# Nanobody design review: a DUF5640 domain-containing protein

The target was a DUF5640 domain-containing protein from Bacteroidales.

Target sequence: MKNILFTLFAILILTSCSKDEEDWTELNSNNIIGYWSTGIEGTHKLLSFDEDGTGSFGIYSNATPISFQMFDYKIEEGRIYIYDVYPDEKTPYYLDCKISGTTLKVETGSEAGTYKKQK

Starting nanobody, numbered sequentially along the chain: EVQLVESGGGLVQPGGSLTLSCAASGFTSGPSITAWYRQAPGKKRELVAYILENGDTNYMDSVKGRFTISRDNAKNSVYLQMNSLRAEDTAVYYCAKFVLRREDNGLQLIHYWGQGTLVTVSS

This is the structural model for those sequences.
Amino acid sequence: MKNILFTLFAILILTSCSKDEEDWTELNSNNIIGYWSTGIEGTHKLLSFDEDGTGSFGIYSNATPISFQMFDYKIEEGRIYIYDVYPDEKTPYYLDCKISGTTLKVETGSEAGTYKKQK
Amino acid sequence: EVQLVESGGGLVQPGGSLTLSCAASGFTSGPSITAWYRQAPGKKRELVAYILENGDTNYMDSVKGRFTISRDNAKNSVYLQMNSLRAEDTAVYYCAKFVLRREDNGLQLIHYWGQGTLVTVSS
Repeated sequence: MKNILFTLFAILILTSCSKDEEDWTELNSNNIIGYWSTGIEGTHKLLSFDEDGTGSFGIYSNATPISFQMFDYKIEEGRIYIYDVYPDEKTPYYLDCKISGTTLKVETGSEAGTYKKQK
Repeated sequence: EVQLVESGGGLVQPGGSLTLSCAASGFTSGPSITAWYRQAPGKKRELVAYILENGDTNYMDSVKGRFTISRDNAKNSVYLQMNSLRAEDTAVYYCAKFVLRREDNGLQLIHYWGQGTLVTVSS
């Protein structure tokens, strides 16, 4: 009884430690595909990435778009490289971000925020 | 289901004008982004202009002052007035509509595209 409890307790401790180490995975051209939102109500940001190397960024109030842009992208060494931004032309840049399952965290810039993958 | 049909393309001389129309069928009122894209031979598709549900518009730099996007909600239509046309404006022009739908536990971004209409600017 007591020995079994100590073993189970040690297993739970190891599980907790490894959970922190597995929060973020390498971003790639497969796990980024789809669209991501910082919310489903109120003011929120939406990022979309399509298989053809195109994507979009928008700010919405509920379902109403407030601002919108399109871009071309590619994945370079686990980073998102954004280029050919439309209609407001911008110098190409990287999105500094991390991904874990259905969570995408964009660290800096106008796209900054914590996104959940949508259907 | 929304379907988009473009019209108004054709051959025009440099400095001329054309009006493109995008008629939506099956469209229900609701928030959307309606946009005009173009694709010239051997080039990438580019966003020319868009209009938001609140009437706000935006344009690529090379067409500002020459092109105007507008909407007629009664006719379920969006227009692109193209003035002072140049050879570089030659392309297939596409109408697109982006609709964000809220579901119980998520969002769905729906993209609708028309078939395209050819604009040729040539002497």

All structures and binding effects here were computed, so experiments might show something different.

## 1. Leu100Trp/Arg102Ile

When Leu100Trp/Arg102Ile was introduced into CDR3, the predicted complex was far weaker than with the starting design, which remained the parent. Binder Leu100 had rested against target Leu46 and Tyr60, while Arg102 had hydrogen-bonded to the backbone of target Ile40 and touched Asn62. The mutant could not be placed reliably. Tryptophan may have been too bulky, but its effect was not isolated.

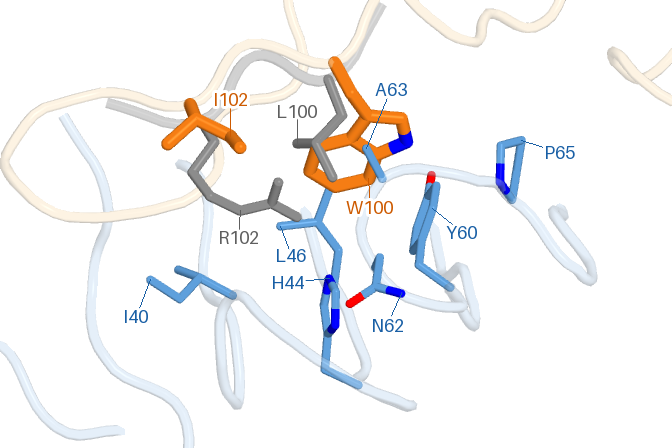
Leu100Trp/Arg102Ile, with old side chains gray, new ones orange, and target residues including Ile40, Leu46 and Tyr60 blue. Throughout, dashed lines are the polar contacts of just the one model drawn; only those that persist from model to model count as bonds in the text.

## 2. Leu107Pro/Gln108Arg

Relative to the parent, Leu107Pro/Gln108Arg greatly weakened the predicted association and was dropped. In CDR3, Leu107 had contacted target Ile40 and Gln118, bonding to the latter through its own backbone, while binder Gln108 only grazed target Tyr35. No dependable binding geometry emerged. Proline restricts the backbone and lacks an amide hydrogen, so it may have disrupted that bond.

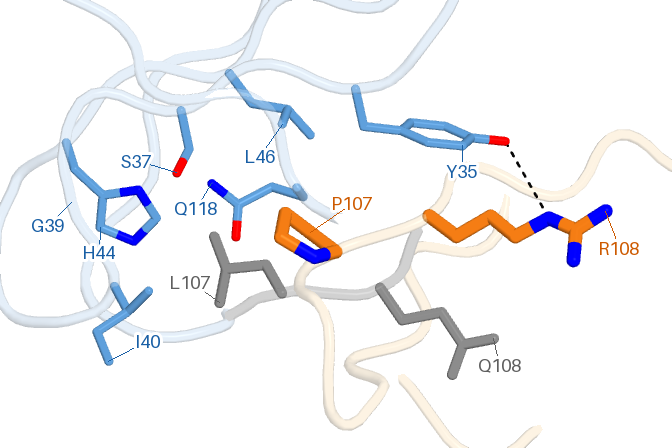
Leu107Pro/Gln108Arg beside target Tyr35, Ile40 and Gln118.

## 3. Ser32Thr/Ile33Trp

When Ser32Thr/Ile33Trp was modeled, the complex was strongly destabilized, and the parent was kept. In CDR1, Ile33 had sat against target Pro65 and Phe68, whereas binder Ser32 scarcely reached that proline. The mutant's placement was uncertain, though a large indole could plausibly crowd a hydrophobic patch that had accommodated isoleucine.

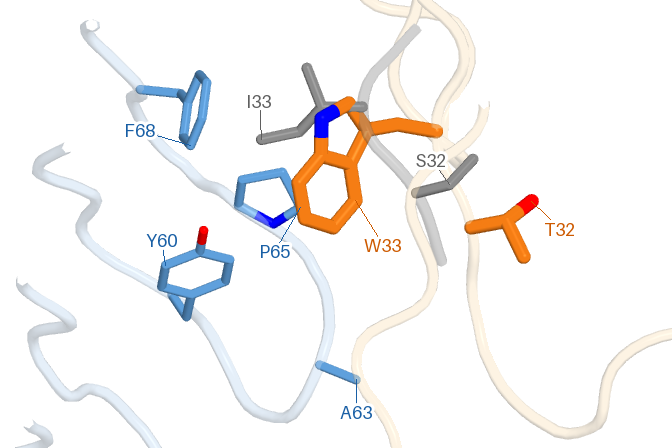
Ser32Thr/Ile33Trp beside target Tyr60, Pro65 and Phe68.

## 4. Leu107Ser/Leu109Ile

With Leu107Ser/Leu109Ile introduced, the predicted complex was much weaker, and neither substitution was retained. Binder Leu107 had lain against target Ile40 and Gln118, and binder Leu109 had met target Tyr35 through packing and a backbone hydrogen bond. Isoleucine branches closer to the backbone and might have disturbed this arrangement, but there was no trustworthy structure to check.

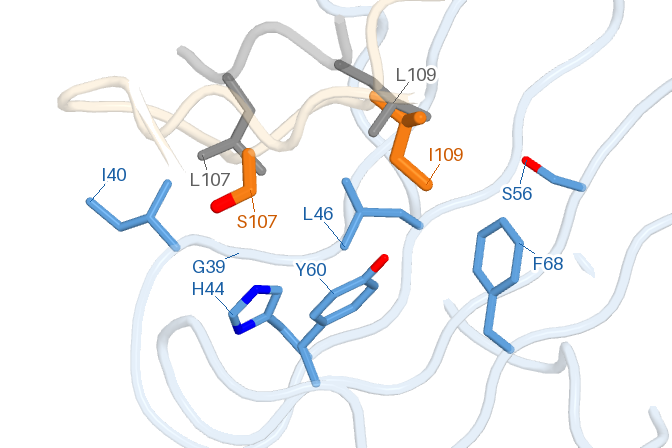
Leu107Ser/Leu109Ile near target Ile40, Leu46 and Phe68.

## 5. Asn58Ser/Gly106Ser

Compared with the parent, Asn58Ser/Gly106Ser greatly strengthened the predicted association, and this mutant became the parent. In CDR2, Ser58 made less contact with target Pro87 than asparagine had. In CDR3, Ser106 only brushed target Ile40 and Gln118, as glycine had.

Elsewhere, binder Leu100 gained contact with target Ala63 and binder Arg102 with target Ile40, although binder Asp61 approached the like-charged target Asp88. Replacing flexible glycine may have steadied CDR3, but the direct contacts did not explain so large a gain.

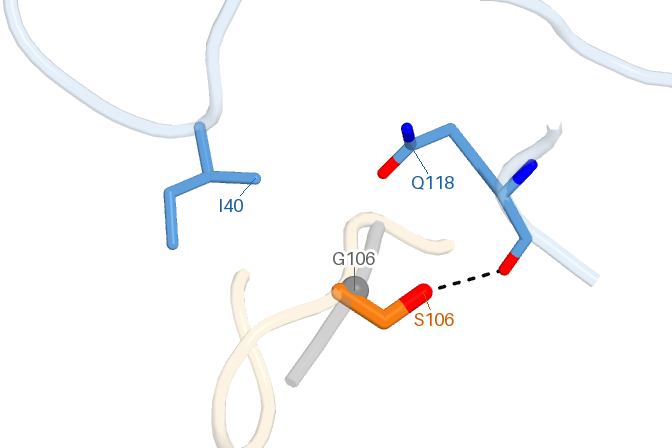
Gly106Ser beside target Ile40 and Gln118.

## 6. Val99Ile/Leu107Ala

When Val99Ile/Leu107Ala was modeled, the complex was severely destabilized, so the parent stood. Neither valine nor isoleucine at CDR3 position 99 touched the target consistently. Binder Ala107 kept the backbone hydrogen bond to target Gln118 but lost leucine's packing against Ile40 and Gln118. The cost could have come from that loss in this parent or from Ile99 reshaping the loop.

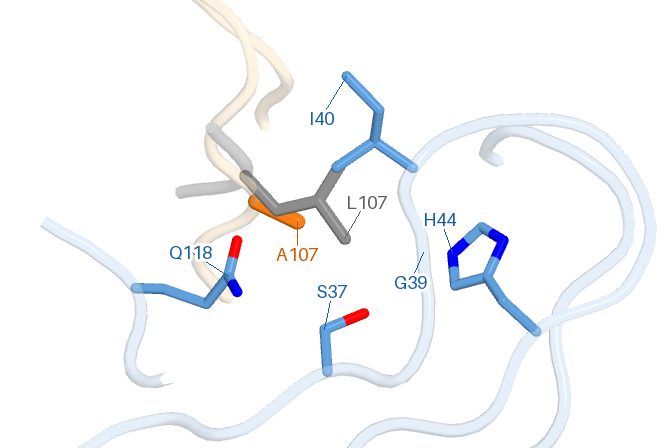
Leu107Ala near target Ile40, His44 and Gln118.

## 7. Tyr50Met/Leu109Phe

When Tyr50Met/Leu109Phe was introduced, the predicted complex was tighter, and both substitutions were carried forward. In CDR2, Met50 gave up tyrosine's hydrogen bond to the backbone of target Phe68, but still touched that residue and added Pro87. Binder Phe109 extended leucine's contact with target Tyr35 to Leu46 and Phe68.

Binder Ser58 also settled against target Pro87, while binder Leu52 left target Pro65 and binder Asp61 moved away from target Asp88. Broader hydrophobic contact and less repulsion may both have helped.

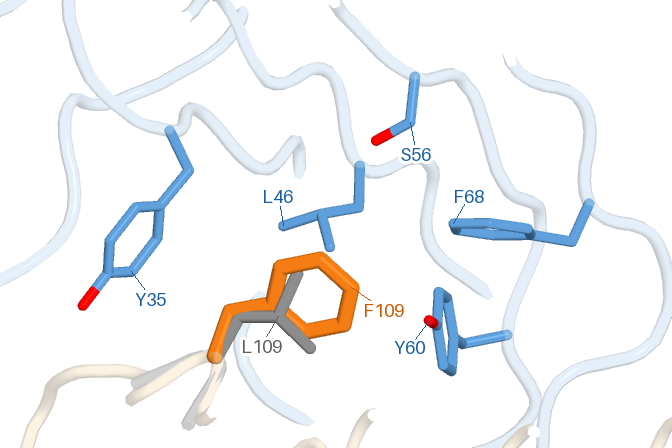
Leu109Phe among target Tyr35, Leu46, Tyr60 and Phe68.

## 8. Phe98Ile/Gln108Tyr

Relative to the parent, Phe98Ile/Gln108Tyr strengthened the predicted association and was adopted. In CDR3, Ile98 only skimmed target Phe68 and Met70, where phenylalanine had packed. Binder Tyr108 lay against target Tyr35, replacing glutamine's faint contact with Lys119.

Binder Leu47, Leu52 and Asp61 gained contacts with target Pro87, Ser67 and Glu89, respectively, while binder Leu100 lost target Ala63. The new aromatic pairing may have helped, or the smaller Ile98 may have let neighboring residues settle closer.

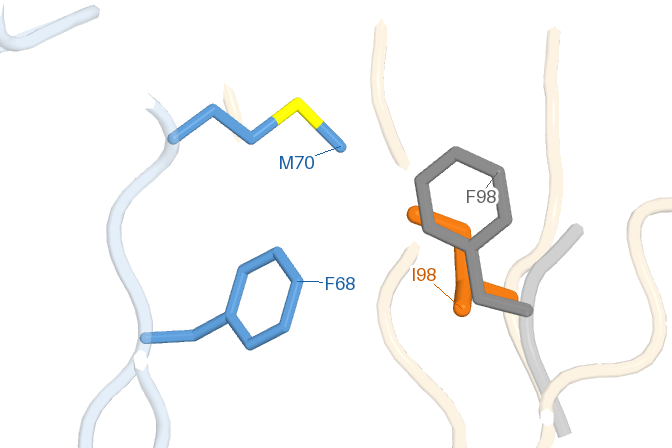
Phe98Ile beside target Phe68 and Met70.

## 9. Leu52Val/Asn105Trp

Modeling Leu52Val/Asn105Trp left the complex greatly destabilized, and the pair was discarded. Leu52 in CDR2 had touched target Ser67, and Asn105 in CDR3 had touched target Ile40. The mutant had no well-defined position on the target, so valine's shorter reach and tryptophan's bulk remained only possible causes.

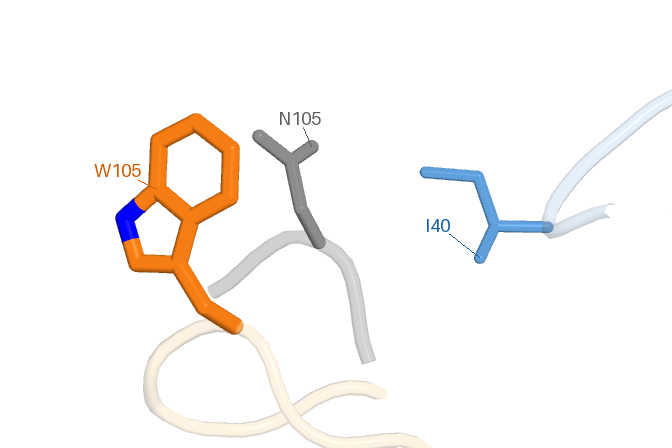
Asn105Trp near target Ile40, with the mutant laid onto the parent's pose.

## 10. Asp56Tyr/Tyr59Val

Once Asp56Tyr/Tyr59Val was introduced into CDR2, the predicted complex was weaker, and the parent was retained. Binder Asp56 had grazed target Ile66, whereas its replacement hydrogen-bonded to target Asp88. Binder Val59 kept tyrosine's light contact with target Pro87 but not Asp88. The salt bridge from framework Lys64 to target Asp88 disappeared, suggesting that the new hydrogen bond was a poor exchange for a charge pair.

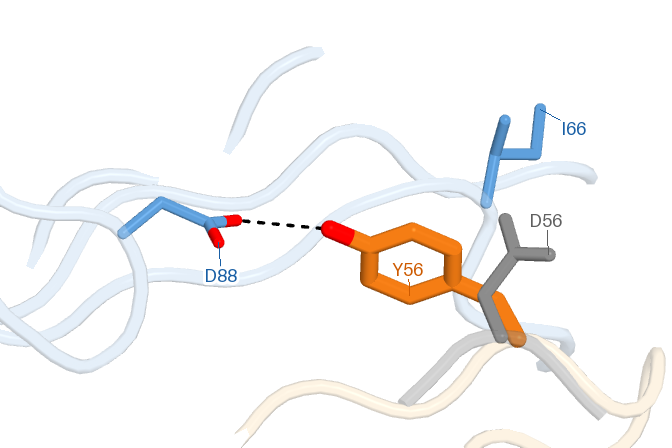
Asp56Tyr beside target Ile66 and Asp88.

## 11. Ser32Met/Ile33Met

Against the parent, Ser32Met/Ile33Met sharply weakened the predicted association and was set aside. Binder Ile33 had covered target Pro65 and Phe68, with binder Ser32 at the margin, and the mutant could not be positioned with confidence. Together with mutant 3, this suggested little tolerance for longer or bulkier side chains here in CDR1, although neither position was changed alone.

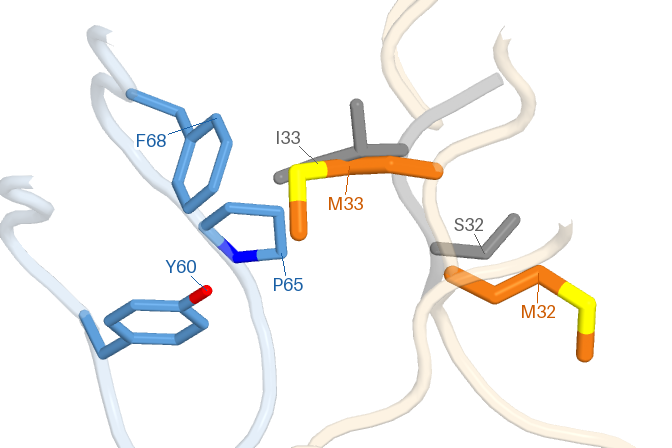
Ser32Met/Ile33Met near target Tyr60, Pro65 and Phe68.

## 12. Leu107Tyr/Phe109Leu

When Leu107Tyr/Phe109Leu was modeled, the complex was destabilized, leaving the parent in place. Binder Tyr107 kept the backbone bond to target Gln118, traded packing there for Gly39 and His44, and added a hydrogen bond to the Ile40 backbone. Binder Leu109 lost phenylalanine's contact with target Tyr60 but formed a backbone bond to Tyr35.

Among other shifts, binder Pro31 and Asn105 lost target Ala63 and Ile40, respectively. Accommodating tyrosine may have cost more than its added contacts returned.

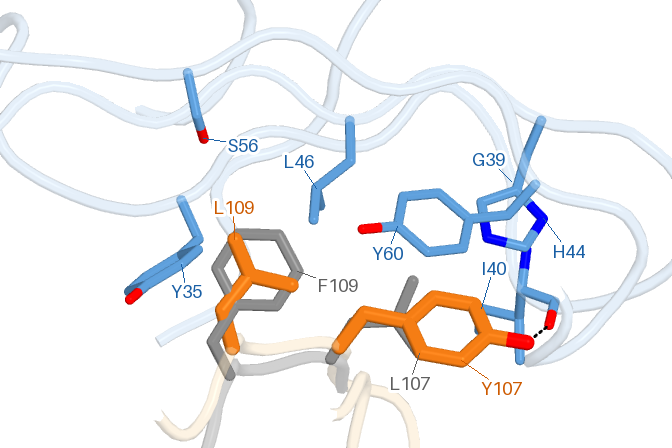
Leu107Tyr/Phe109Leu among target Tyr35, Gly39, Ile40 and His44.

## 13. Leu107Ala/Phe109Leu

When Leu107Ala/Phe109Leu was introduced, the predicted complex was tighter, making this mutant the parent. Binder Ala107 lost leucine's packing but retained the backbone bond to target Gln118, and binder Leu109 again exchanged contact with target Tyr60 for a backbone bond to Tyr35. Binder Glu53 and Leu100 reached target Pro65 and Ala63, respectively. Target Ile40 lost binder Asn105 but gained a backbone hydrogen bond from binder Arg102.

Only position 107 differed from mutant 12, so alanine was favored over tyrosine, perhaps because it let the loop seat better. Alanine had also appeared in mutant 6, implying that the loss there involved Val99Ile or the different parent.

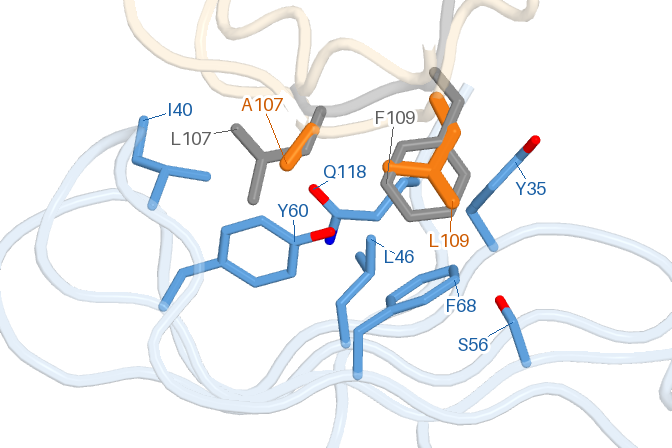
Leu107Ala/Phe109Leu among target Tyr35, Ile40, Leu46 and Gln118.

## 14. Met50Tyr/Arg102Ile

Relative to the parent, Met50Tyr/Arg102Ile weakened the predicted association and was not kept. Binder Tyr50 preserved methionine's contacts and restored the hydrogen bond to the target Phe68 backbone. Binder Ile102 still touched target Ile40 but lost arginine's hydrogen bond there, its salt bridge to Glu41 and its contacts with Asn62 and Ala63. New polar links from binder Lys44 and Ser58 to target Asp72 and Asp88, respectively, apparently did not compensate.

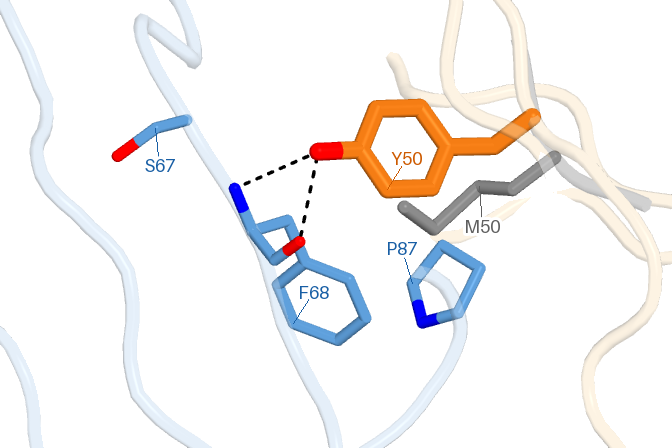
Met50Tyr beside target Ser67, Phe68 and Pro87.

## 15. Glu53Gly/Tyr108Arg

With Glu53Gly/Tyr108Arg modeled, the complex was strongly destabilized, and the parent stayed. In CDR2, Gly53 lost most of glutamate's contact with target Pro65. Binder Arg108 hydrogen-bonded to the backbone of target Lys119 but abandoned tyrosine's packing against Tyr35. Either loss of surface contact, or glycine's added flexibility, could have been responsible.

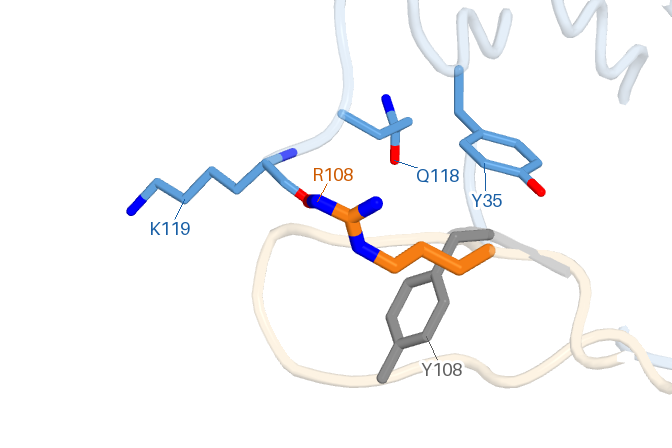
Tyr108Arg near target Tyr35, Gln118 and Lys119.

## 16. Arg102Ile/Asn105Gly

When Arg102Ile/Asn105Gly was introduced, the predicted complex was about as tight as before, and the parent was unchanged. Binder Ile102 again kept only the packing against target Ile40, while binder Gly105, like asparagine, hardly met target Ile40 and Gln118. Arginine's salt bridge therefore looked dispensable, unless glycine offset its loss. This pointed tentatively to Met50Tyr as the liability in mutant 14.

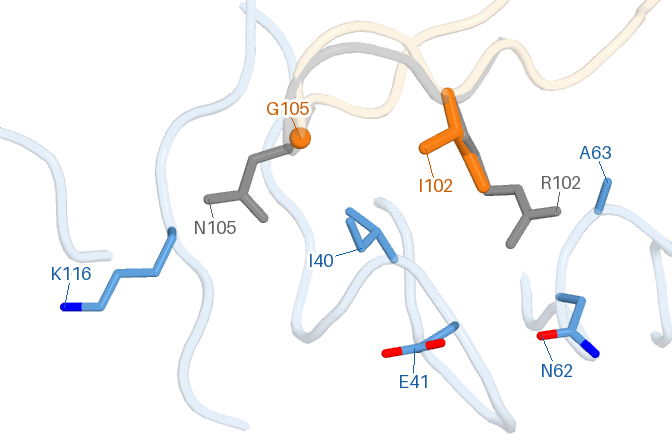
Arg102Ile/Asn105Gly near target Ile40, Glu41, Asn62 and Ala63.

## 17. Ser106Asn/Leu109Tyr

Compared with the parent, Ser106Asn/Leu109Tyr greatly weakened the predicted association and was rejected. Binder Asn106 preserved serine's packing and hydrogen bond with target Lys119. Binder Tyr109 kept leucine's contacts and added target Tyr60, while binder Glu53 lost target Pro65. These changes did not explain the size of the drop. Since phenylalanine had been tolerated at position 109, burial of tyrosine's hydroxyl was one possible cause.

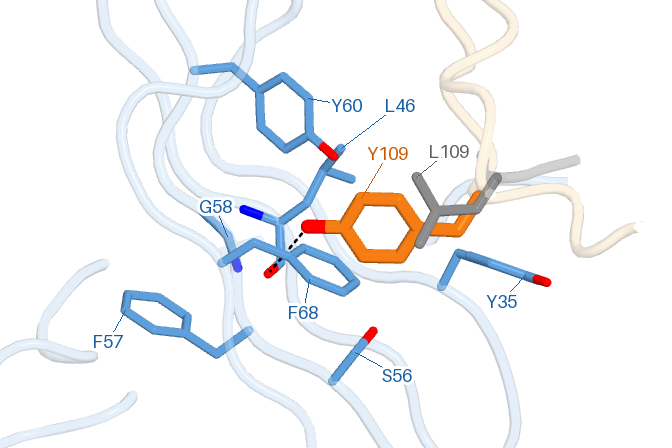
Leu109Tyr among target Tyr35, Leu46, Tyr60 and Phe68.

## The resulting design and the target's preferences

Mutant 13 was the best design, with far stronger predicted binding than the start. It carried Tyr50Met/Asn58Ser/Phe98Ile/Gly106Ser/Leu107Ala/Gln108Tyr, with position 109 back at leucine.

Final sequence: EVQLVESGGGLVQPGGSLTLSCAASGFTSGPSITAWYRQAPGKKRELVAMILENGDTSYMDSVKGRFTISRDNAKNSVYLQMNSLRAEDTAVYYCAKIVLRREDNSAYLIHYWGQGTLVTVSS

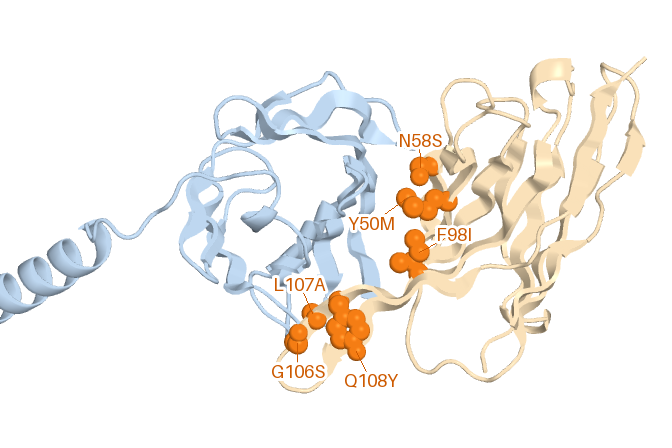
The whole final complex, with the target pale blue, the binder pale orange and side chains that differ from the start as orange spheres.

The predictions favored moderately sized hydrophobic side chains around target Phe68, supplied by binder Ile33, Met50, Ile98 and Leu109. Binder Leu47 extended this cover to target Met70, Tyr86 and Pro87, and binder Leu100 to target Tyr60 and Ala63. Along CDR3, they favored small residues at 106 and 107, an aromatic at 108 against target Tyr35, and hydrogen bonds involving backbone atoms with target Tyr35, Gln118 and Lys119. The salt bridge from binder Lys64 to target Asp88 appeared more worth preserving than that from binder Arg102 to target Glu41.

The predictions disfavored mutants with enlarged side chains at binder positions 32 and 33, tryptophan at 100 or 105, proline or tyrosine at 107, arginine at 108, or isoleucine or tyrosine at 109. Because substitutions came in pairs, most of these preferences remained inferences, and extra contacts alone were an unreliable guide to tighter predicted binding.